# Shaping a minibinder against the toxin RelE

The target is the addiction module toxin RelE: MQVIFDDRGCKSFFKKYNRQKKIIKDLIEKAIVKEVTTGMTKIKLASRKRIKGQKIYEFRLNLGTIGSARIAFSVFKDQATIYFISKDIEKASFSKAFEKILR

The starting design is a 74-residue minibinder: NIPVSAIEVEDEGPGGPMAMDIKDRRELRRAVRTPGMVAWVRRSLAHEPELMPMLERNLVRGAAIDAAEEAAEQ

Backbone model:
């Protein structure tokens, strides 16, 4: 199983938080592991649109000292793809920004 | 404040346009129960063996929920 970070939606976030990139990736991977462990109950839809036929989910994650971020992801054939990471934790604003990336 | 997960619990108010319905939740549960996902989660929990029973319980429970929902749809 691999967690893949899509450049289109993640590049600007990791450019801003370049020093913490490895730690942030680890936190996201661990969050997915823990959410699978607890039954996926905190996960919501990120969009009604699909990418490559797959639903897109989202969660809000505490990234420690840099604060919270919202993450959009999908799961397919043992792979989780992180499509978008944003410090804009307001759900409506997050969804609007994410929909623009999908075009 | 979150002993198991850093994913934040959000306001659970009534479903909005992005609310997951029963079939959305079933699709997600199945997507994360593939053999490679489960193997990866088990490896990742090796340093937290106290969480292994929770994983196993939730995998069994998820499959049971899927079966019950499918039976009810017939």
């Amino acid at each position: 199983m691999q967690v893949i970070f899509d450049d289109r939606g993640c590049k600007s976030f990791f450019k801003k938080y370049n020093r913490q990139k490895k730690i942030i990736k680890d936190l996201i991977e661990k969050a997915i592991v823990k959410e699978v462990t607890t039954g996926m109950t905190k996960i919501k839809l990120a969009s009604r649109k699909r990418i490559k036929g797959q639903k897109i989910y989202e969660f809000r994650l505490n990234l420690g000292t840099i604060g919270s971020a919202r993450i959009a992801f999908s799961v397919f054939k043992d792979q989780a793809t992180i499509y978008f990471i944003s410090k804009d934790i307001e759900k409506a604003s997050f969804s609007k920004a994410f929909e623009k990336i999908l075009r | 404040n979150i002993p198991v997960s850093a994913i934040e619990v959000e306001d659970e108010g009534p479903g909005g346009p992005m609310a997951m319905d029963i079939k959305d939740r079933r699709e997600l549960r199945r997507a994360v129960r593939t053999p490679g996902m489960v193997a990866w989660v088990r490896r990742s929990l090796a340093h937290e063996p106290e969480l292994m029973p929770m994983l196993e319980r939730n995998l069994v429970r998820g499959a049971a929920i899927d079966a019950a929902e499918e039976a009810a749809e017939q």

The binder's long opening loop runs beside a RelE strand carrying Phe59, Arg60 and Asn62, then passes RelE's Lys44 and Arg48. Binder helix 1 covers a patch formed by the target's Met40, Ile43, Tyr57 and Val75. Helices 2 and 3 rest against the target helix that runs through Val33, Val36 and Thr37.

All structures and outcomes here are computed, and none comes from an experiment. Each step makes one or two changes to the working design, the best binder so far, and is compared with it.

## The opening loop and helix 2

Step 1, Pro17→Asn, is expected to leave affinity about the same. The backbone of this loop proline hydrogen-bonds to RelE's Arg48, whereas asparagine finds no steady partner. That bond seems to contribute little, and Pro17 stays.

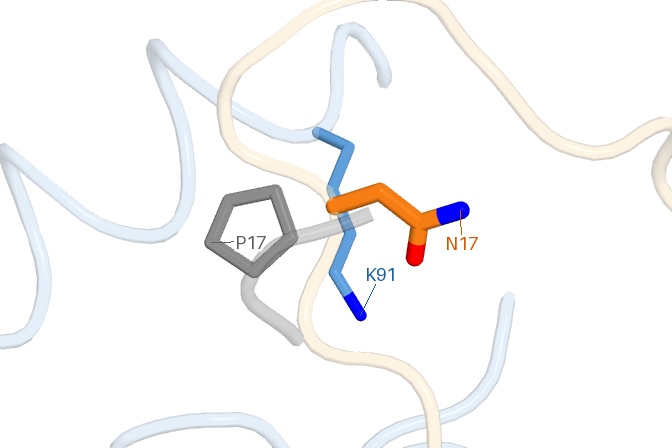
Pro17→Asn near target Lys91, with the old binder laid onto the new pose; in close-ups the old side chain is gray, the new one orange and target residues blue. Each close-up shows one of several predicted models, with close polar atoms joined by dashes; the text follows the consensus of the predictions, so the two can differ.

Step 2 pairs Val9→Glu with Trp40→Met and is expected to reduce affinity. In the loop, Glu9 keeps valine's contact with RelE's Lys42 and adds a salt bridge to it. In helix 2, tryptophan spans the target's Met1, Val3, Glu29, Ile32 and Val33, while the slimmer methionine reaches only Met1 and Val33. Lost nonpolar packing is a plausible cause, although neither change is tested alone. Both are dropped.

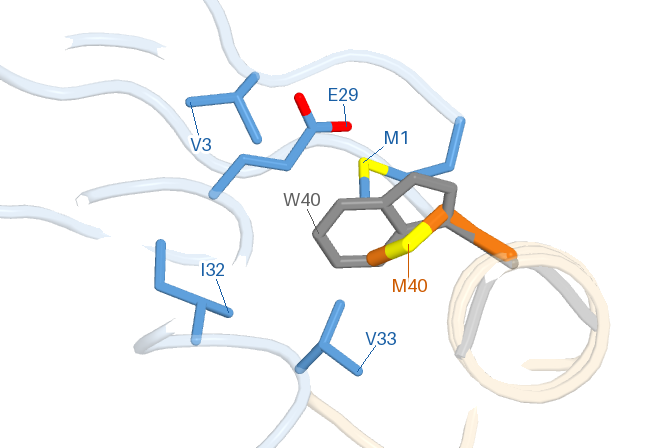
Trp40→Met beside target Met1, Val3, Glu29, Ile32 and Val33.

With Met20→Gln, step 3 makes little difference to predicted affinity. The loop methionine lies against RelE's Lys44, Leu45 and Tyr57, and the more polar glutamine lets go of them. Other loop contacts rearrange, including a new salt bridge from binder Asp21 to target Lys44, which may compensate. Met20 is retained.

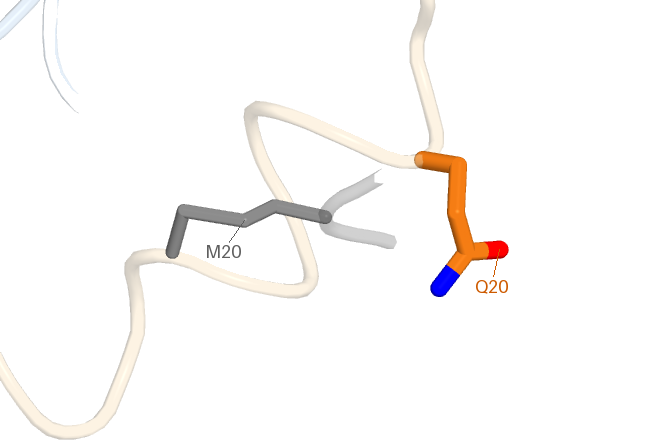
Met20→Gln, with the old binder laid onto the new pose and no target residue near enough to draw.

## Helix 3 and the middle of the loop

Step 4 combines Met54→Leu and Leu55→Asn, and a large reduction in affinity is expected. Both original helix 3 residues touch RelE's Thr37, with Met54 also reaching Thr38. The variant cannot be placed reliably, so its contacts are unknown. A polar asparagine may suit this packed surface poorly, but either change could be responsible, and neither is kept.

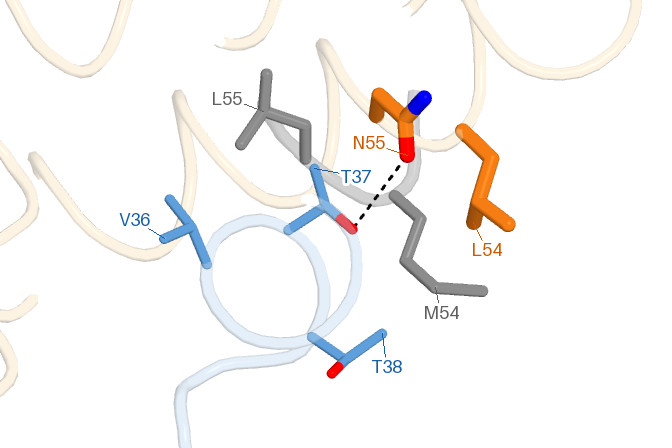
Met54→Leu and Leu55→Asn by target Val36, Thr37 and Thr38.

Glu12→Gln, in step 5, leaves expected affinity essentially level. The loop glutamate forms a salt bridge with RelE's Lys44, and neutral glutamine simply rests against that lysine. Binder Met18 also picks up target Lys91. The charge pair appears dispensable, but with no gain Glu12 remains.

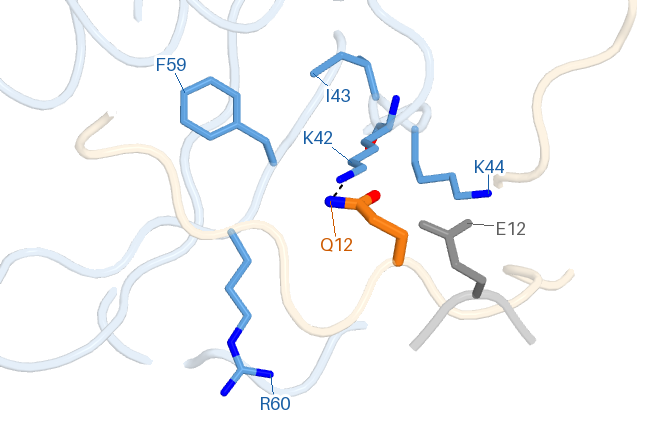
Glu12→Gln among target Lys42, Lys44 and Arg60, with the old binder laid onto the new pose.

Step 6, Leu51→Asp, is expected to reduce affinity. In helix 3, leucine leans on RelE's Lys34, and aspartate forms a salt bridge with it instead. Meanwhile, binder Ala6 loses its backbone bond to target Asn62, and binder Leu45 leaves target Thr37. An exposed salt bridge competes with water and may not repay the loss of leucine's packing. Leu51 stays.

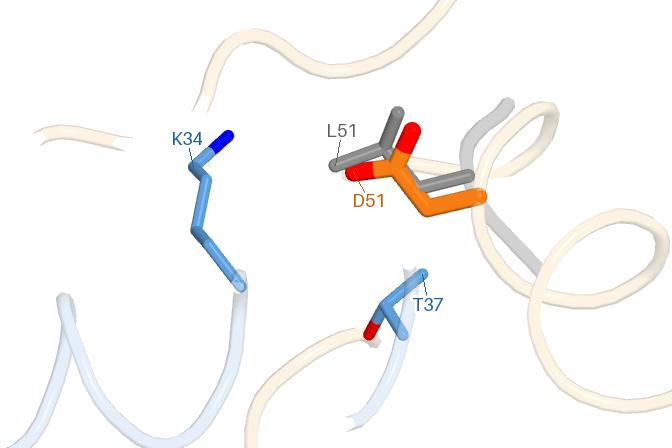
Leu51→Asp next to target Lys34 and Thr37.

## The loop and the start of helix 1

Step 7 makes Asp21→Glu, which is expected to enhance affinity. Neither side chain holds a steady contact with RelE from this loop position. Nearby, binder Asp24 gains packing against target Leu45 and a backbone hydrogen bond to Tyr57, while binder Met18 releases Leu45. The benefit may be indirect, with the longer side chain letting helix 1 settle differently. Glu21 enters the working design.

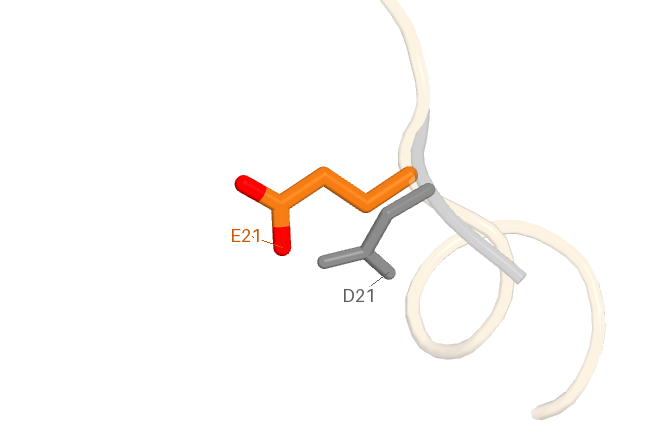
Asp21→Glu, with no target residue close enough to draw.

Glu10→Ile, in step 8, is expected to reduce affinity sharply. This loop glutamate forms salt bridges with RelE's Arg60 and Arg70, despite sitting near the like charge of target Glu58. No trustworthy pose emerges for the variant. Leaving those arginines without their acidic partner could explain the loss, and the change is set aside.

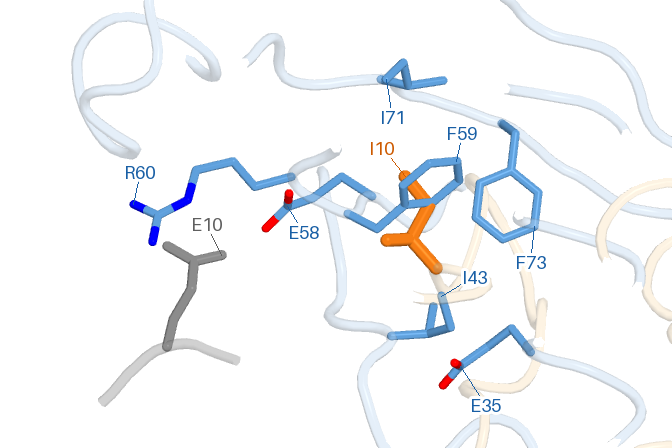
Glu10→Ile near target Glu58, Phe59 and Arg60, with the variant laid onto the earlier design's pose.

In step 9, Lys23→Ile and Asp24→Thr together bring a steep fall in expected affinity. At the start of helix 1, Lys23 only grazes RelE's Lys55, and isoleucine has no steady contact. Thr24 touches target Leu45 and Tyr57 but lacks aspartate's salt bridge to Lys55 and backbone bond to Tyr57. Binder Met20 also loses packing. The missing acid is a reasonable suspect, though the changes are not separated. Neither carries forward.

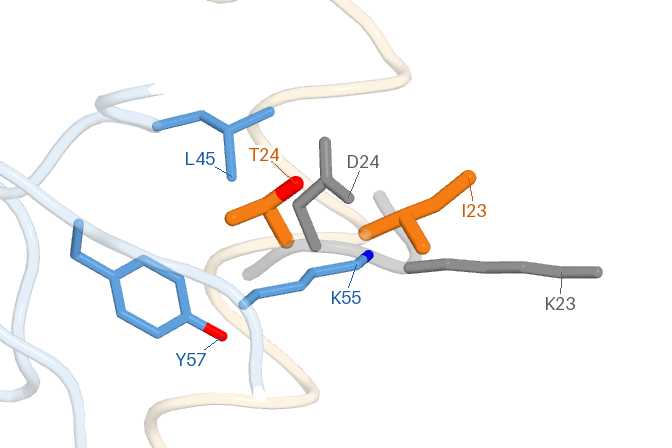
Lys23→Ile and Asp24→Thr beside target Leu45, Lys55 and Tyr57.

## The far end of helix 1, the loop and helix 3

Step 10, Val32→Ala, is expected to reduce affinity. From helix 1, valine fits among RelE's Val36, Met40 and Val75. Alanine still meets the first two but falls short of Val75, probably leaving this hydrophobic patch underfilled. Val32 stays.

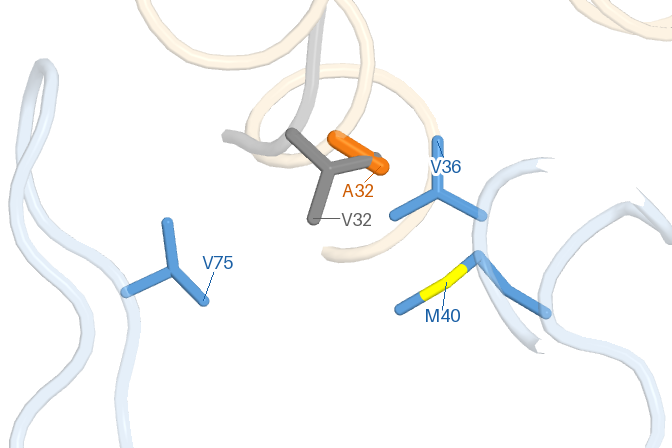
Val32→Ala among target Val36, Met40 and Val75.

Step 11 joins Glu8→Asp with Asn58→His, and expected affinity drops a long way. In the loop, Glu8 binds RelE's Arg60 through both backbone and charge, touches Asn62 and hydrogen-bonds to Ser68. In helix 3, Asn58 hydrogen-bonds to the backbone of target Thr37. A shorter acid or a bulkier ring could upset these geometries, but the variant's pose is too uncertain to tell. Both are discarded.

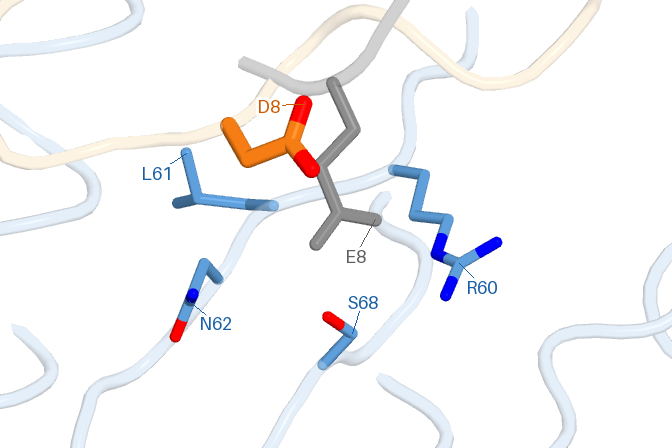
Glu8→Asp beside target Arg60, Leu61, Asn62 and Ser68.

Step 12 tries Glu12→Gln with Glu21 now present, and no real shift in affinity is expected. Both side chains merely brush RelE's Lys44, so charge here seems to matter little in this pose. The working design is unchanged.

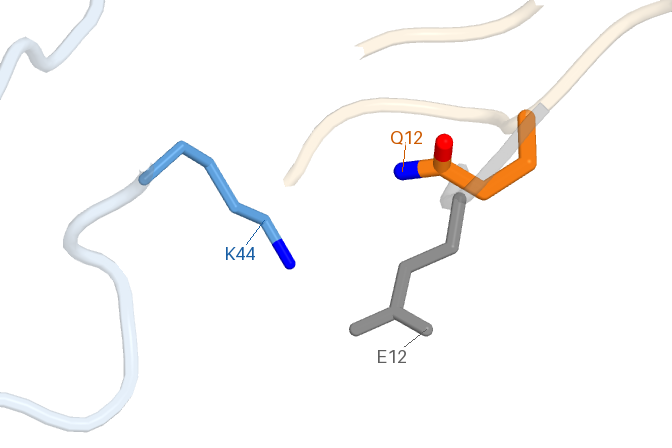
Glu12→Gln near target Lys44.

Leu51→Ile, in step 13, is expected to reduce affinity greatly. Isoleucine gives up leucine's contact with RelE's Lys34 and only skims Thr37, although binder Glu21 gains a salt bridge to target Arg48. With aspartate also faring poorly, leucine's shape seems to matter beyond its hydrophobicity. Isoleucine branches close to the backbone and suits helices less well, but the contacts do not explain so large a loss. Leu51 is kept.

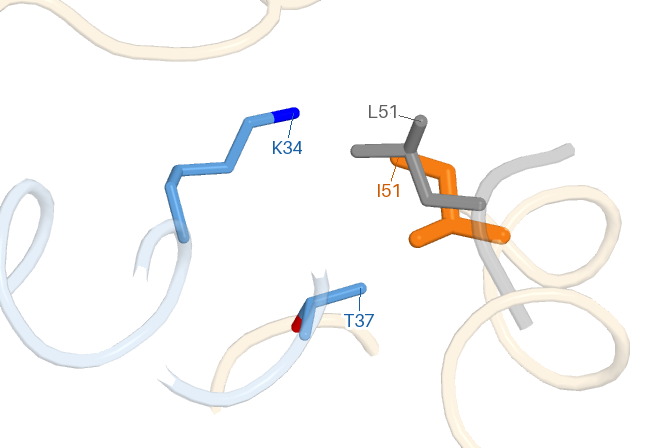
Leu51→Ile by target Lys34 and Thr37.

## The strand edge and the flanking helices

Step 14 combines Glu10→Ile with Gly13→Asn and is expected to enhance affinity. Ile10 gives up glutamate's salt bridges, pairs its backbone with RelE's Arg60, and lies against Arg60 and Asn62. Asn13 makes only a faint contact with target Lys44, where glycine had none.

The loop appears to slide along the target by two residues. Ile10 takes roughly the former place of Glu8, Val9 takes that of Ile7, and Glu12 inherits the salt bridges to RelE's Arg60 and Arg70. At the binder's tip, Asn1 now hydrogen-bonds to target Lys30, and Ile2 meets target Ile23 and Leu27.

Ile10 alone fares badly in step 8, so Asn13 makes the difference between those two variants, perhaps by favoring this new alignment. Asn13 is never tested without Ile10. Both join the working design.

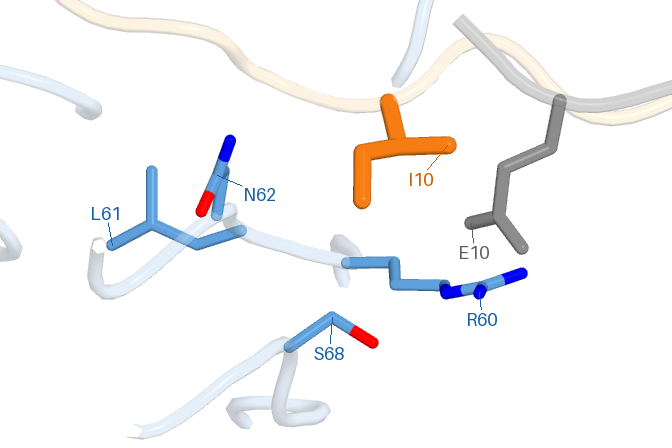
Glu10→Ile beside target Arg60, Leu61, Asn62 and Ser68, with the old binder laid onto the new pose.

For step 15, Asp11→Asn with Glu27→Gly, a major reduction in affinity is expected. Loop residue Asp11 rests on RelE's Lys42, and Glu27 in helix 1 forms salt bridges with target Arg50 and Lys55. The variant has no dependable pose. Both changes remove negative charge facing a basic surface, and glycine may also loosen the helix, so the cause is unresolved. Neither is adopted.

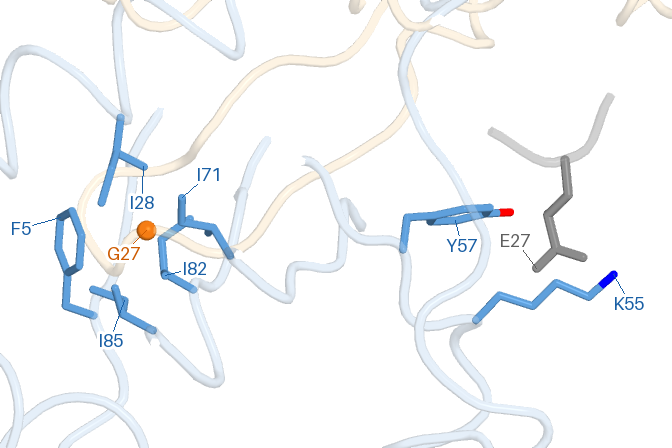
Glu27→Gly near target Lys55 and Tyr57, with the variant laid onto the earlier design's pose.

Step 16, Val41→Met with Asn58→Lys, is expected to reduce affinity. In helix 2, methionine keeps valine's contact with RelE's Val36 and adds Val33. Lys58 loses asparagine's hydrogen bond to the target's Thr37 backbone and only grazes that region. Both variants replacing Asn58 fare worse, suggesting that a compact hydrogen-bond donor suits this spot, though each includes another change. The pair is dropped.

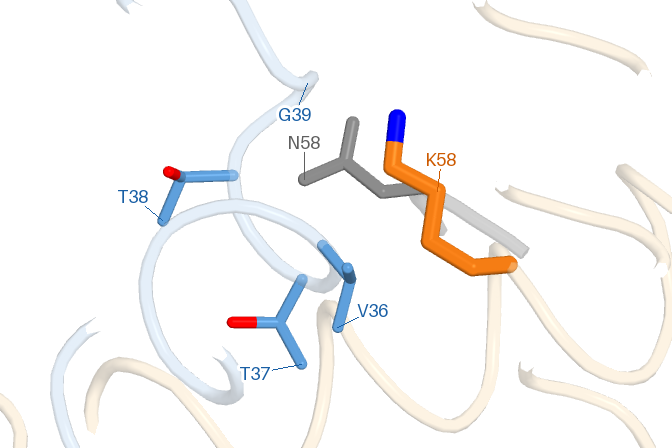
Asn58→Lys near target Val36, Thr37, Thr38 and Gly39.

## The design as a whole

The best design overall comes from step 14: NIPVSAIEVIDENPGGPMAMEIKDRRELRRAVRTPGMVAWVRRSLAHEPELMPMLERNLVRGAAIDAAEEAAEQ

It carries Glu10→Ile, Gly13→Asn and Asp21→Glu. Its modelled interface is confident, and its affinity is expected to be greatly enhanced over the starting design.

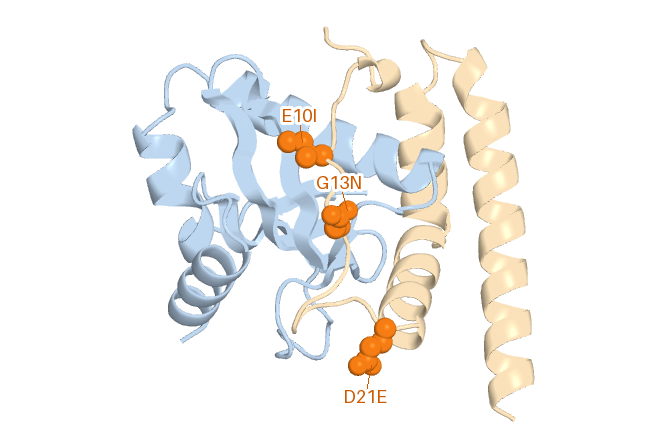
The final complex, with the target pale blue, the binder pale orange and side chains that differ from the start as orange spheres.

## What RelE wants from a binder

The predictions favor well-fitted nonpolar side chains on RelE's hydrophobic patches. Binder Leu28 and Val32 cover the region around target Met40, the broad ring of Trp40 lies by target Val3 and Ile32, and Met54 and Leu55 sit against target Thr37. Leucine is preferred at binder position 51, although it has no steady target contact in the final model.

Around this core, the predictions favor acids facing basic residues: binder Asp24 and Glu27 toward target Lys55, and a loop glutamate toward target Arg60 and Arg70. They also favor backbone pairing along the target's Arg60–Asn62 strand, a small donor such as binder Asn58 at the target's Thr37 backbone, and glutamate at binder position 21.

They argue against shrinking core side chains, trading packing for an exposed salt bridge, or introducing Ile10 without Asn13. Several of these preferences rest on paired changes and remain tentative.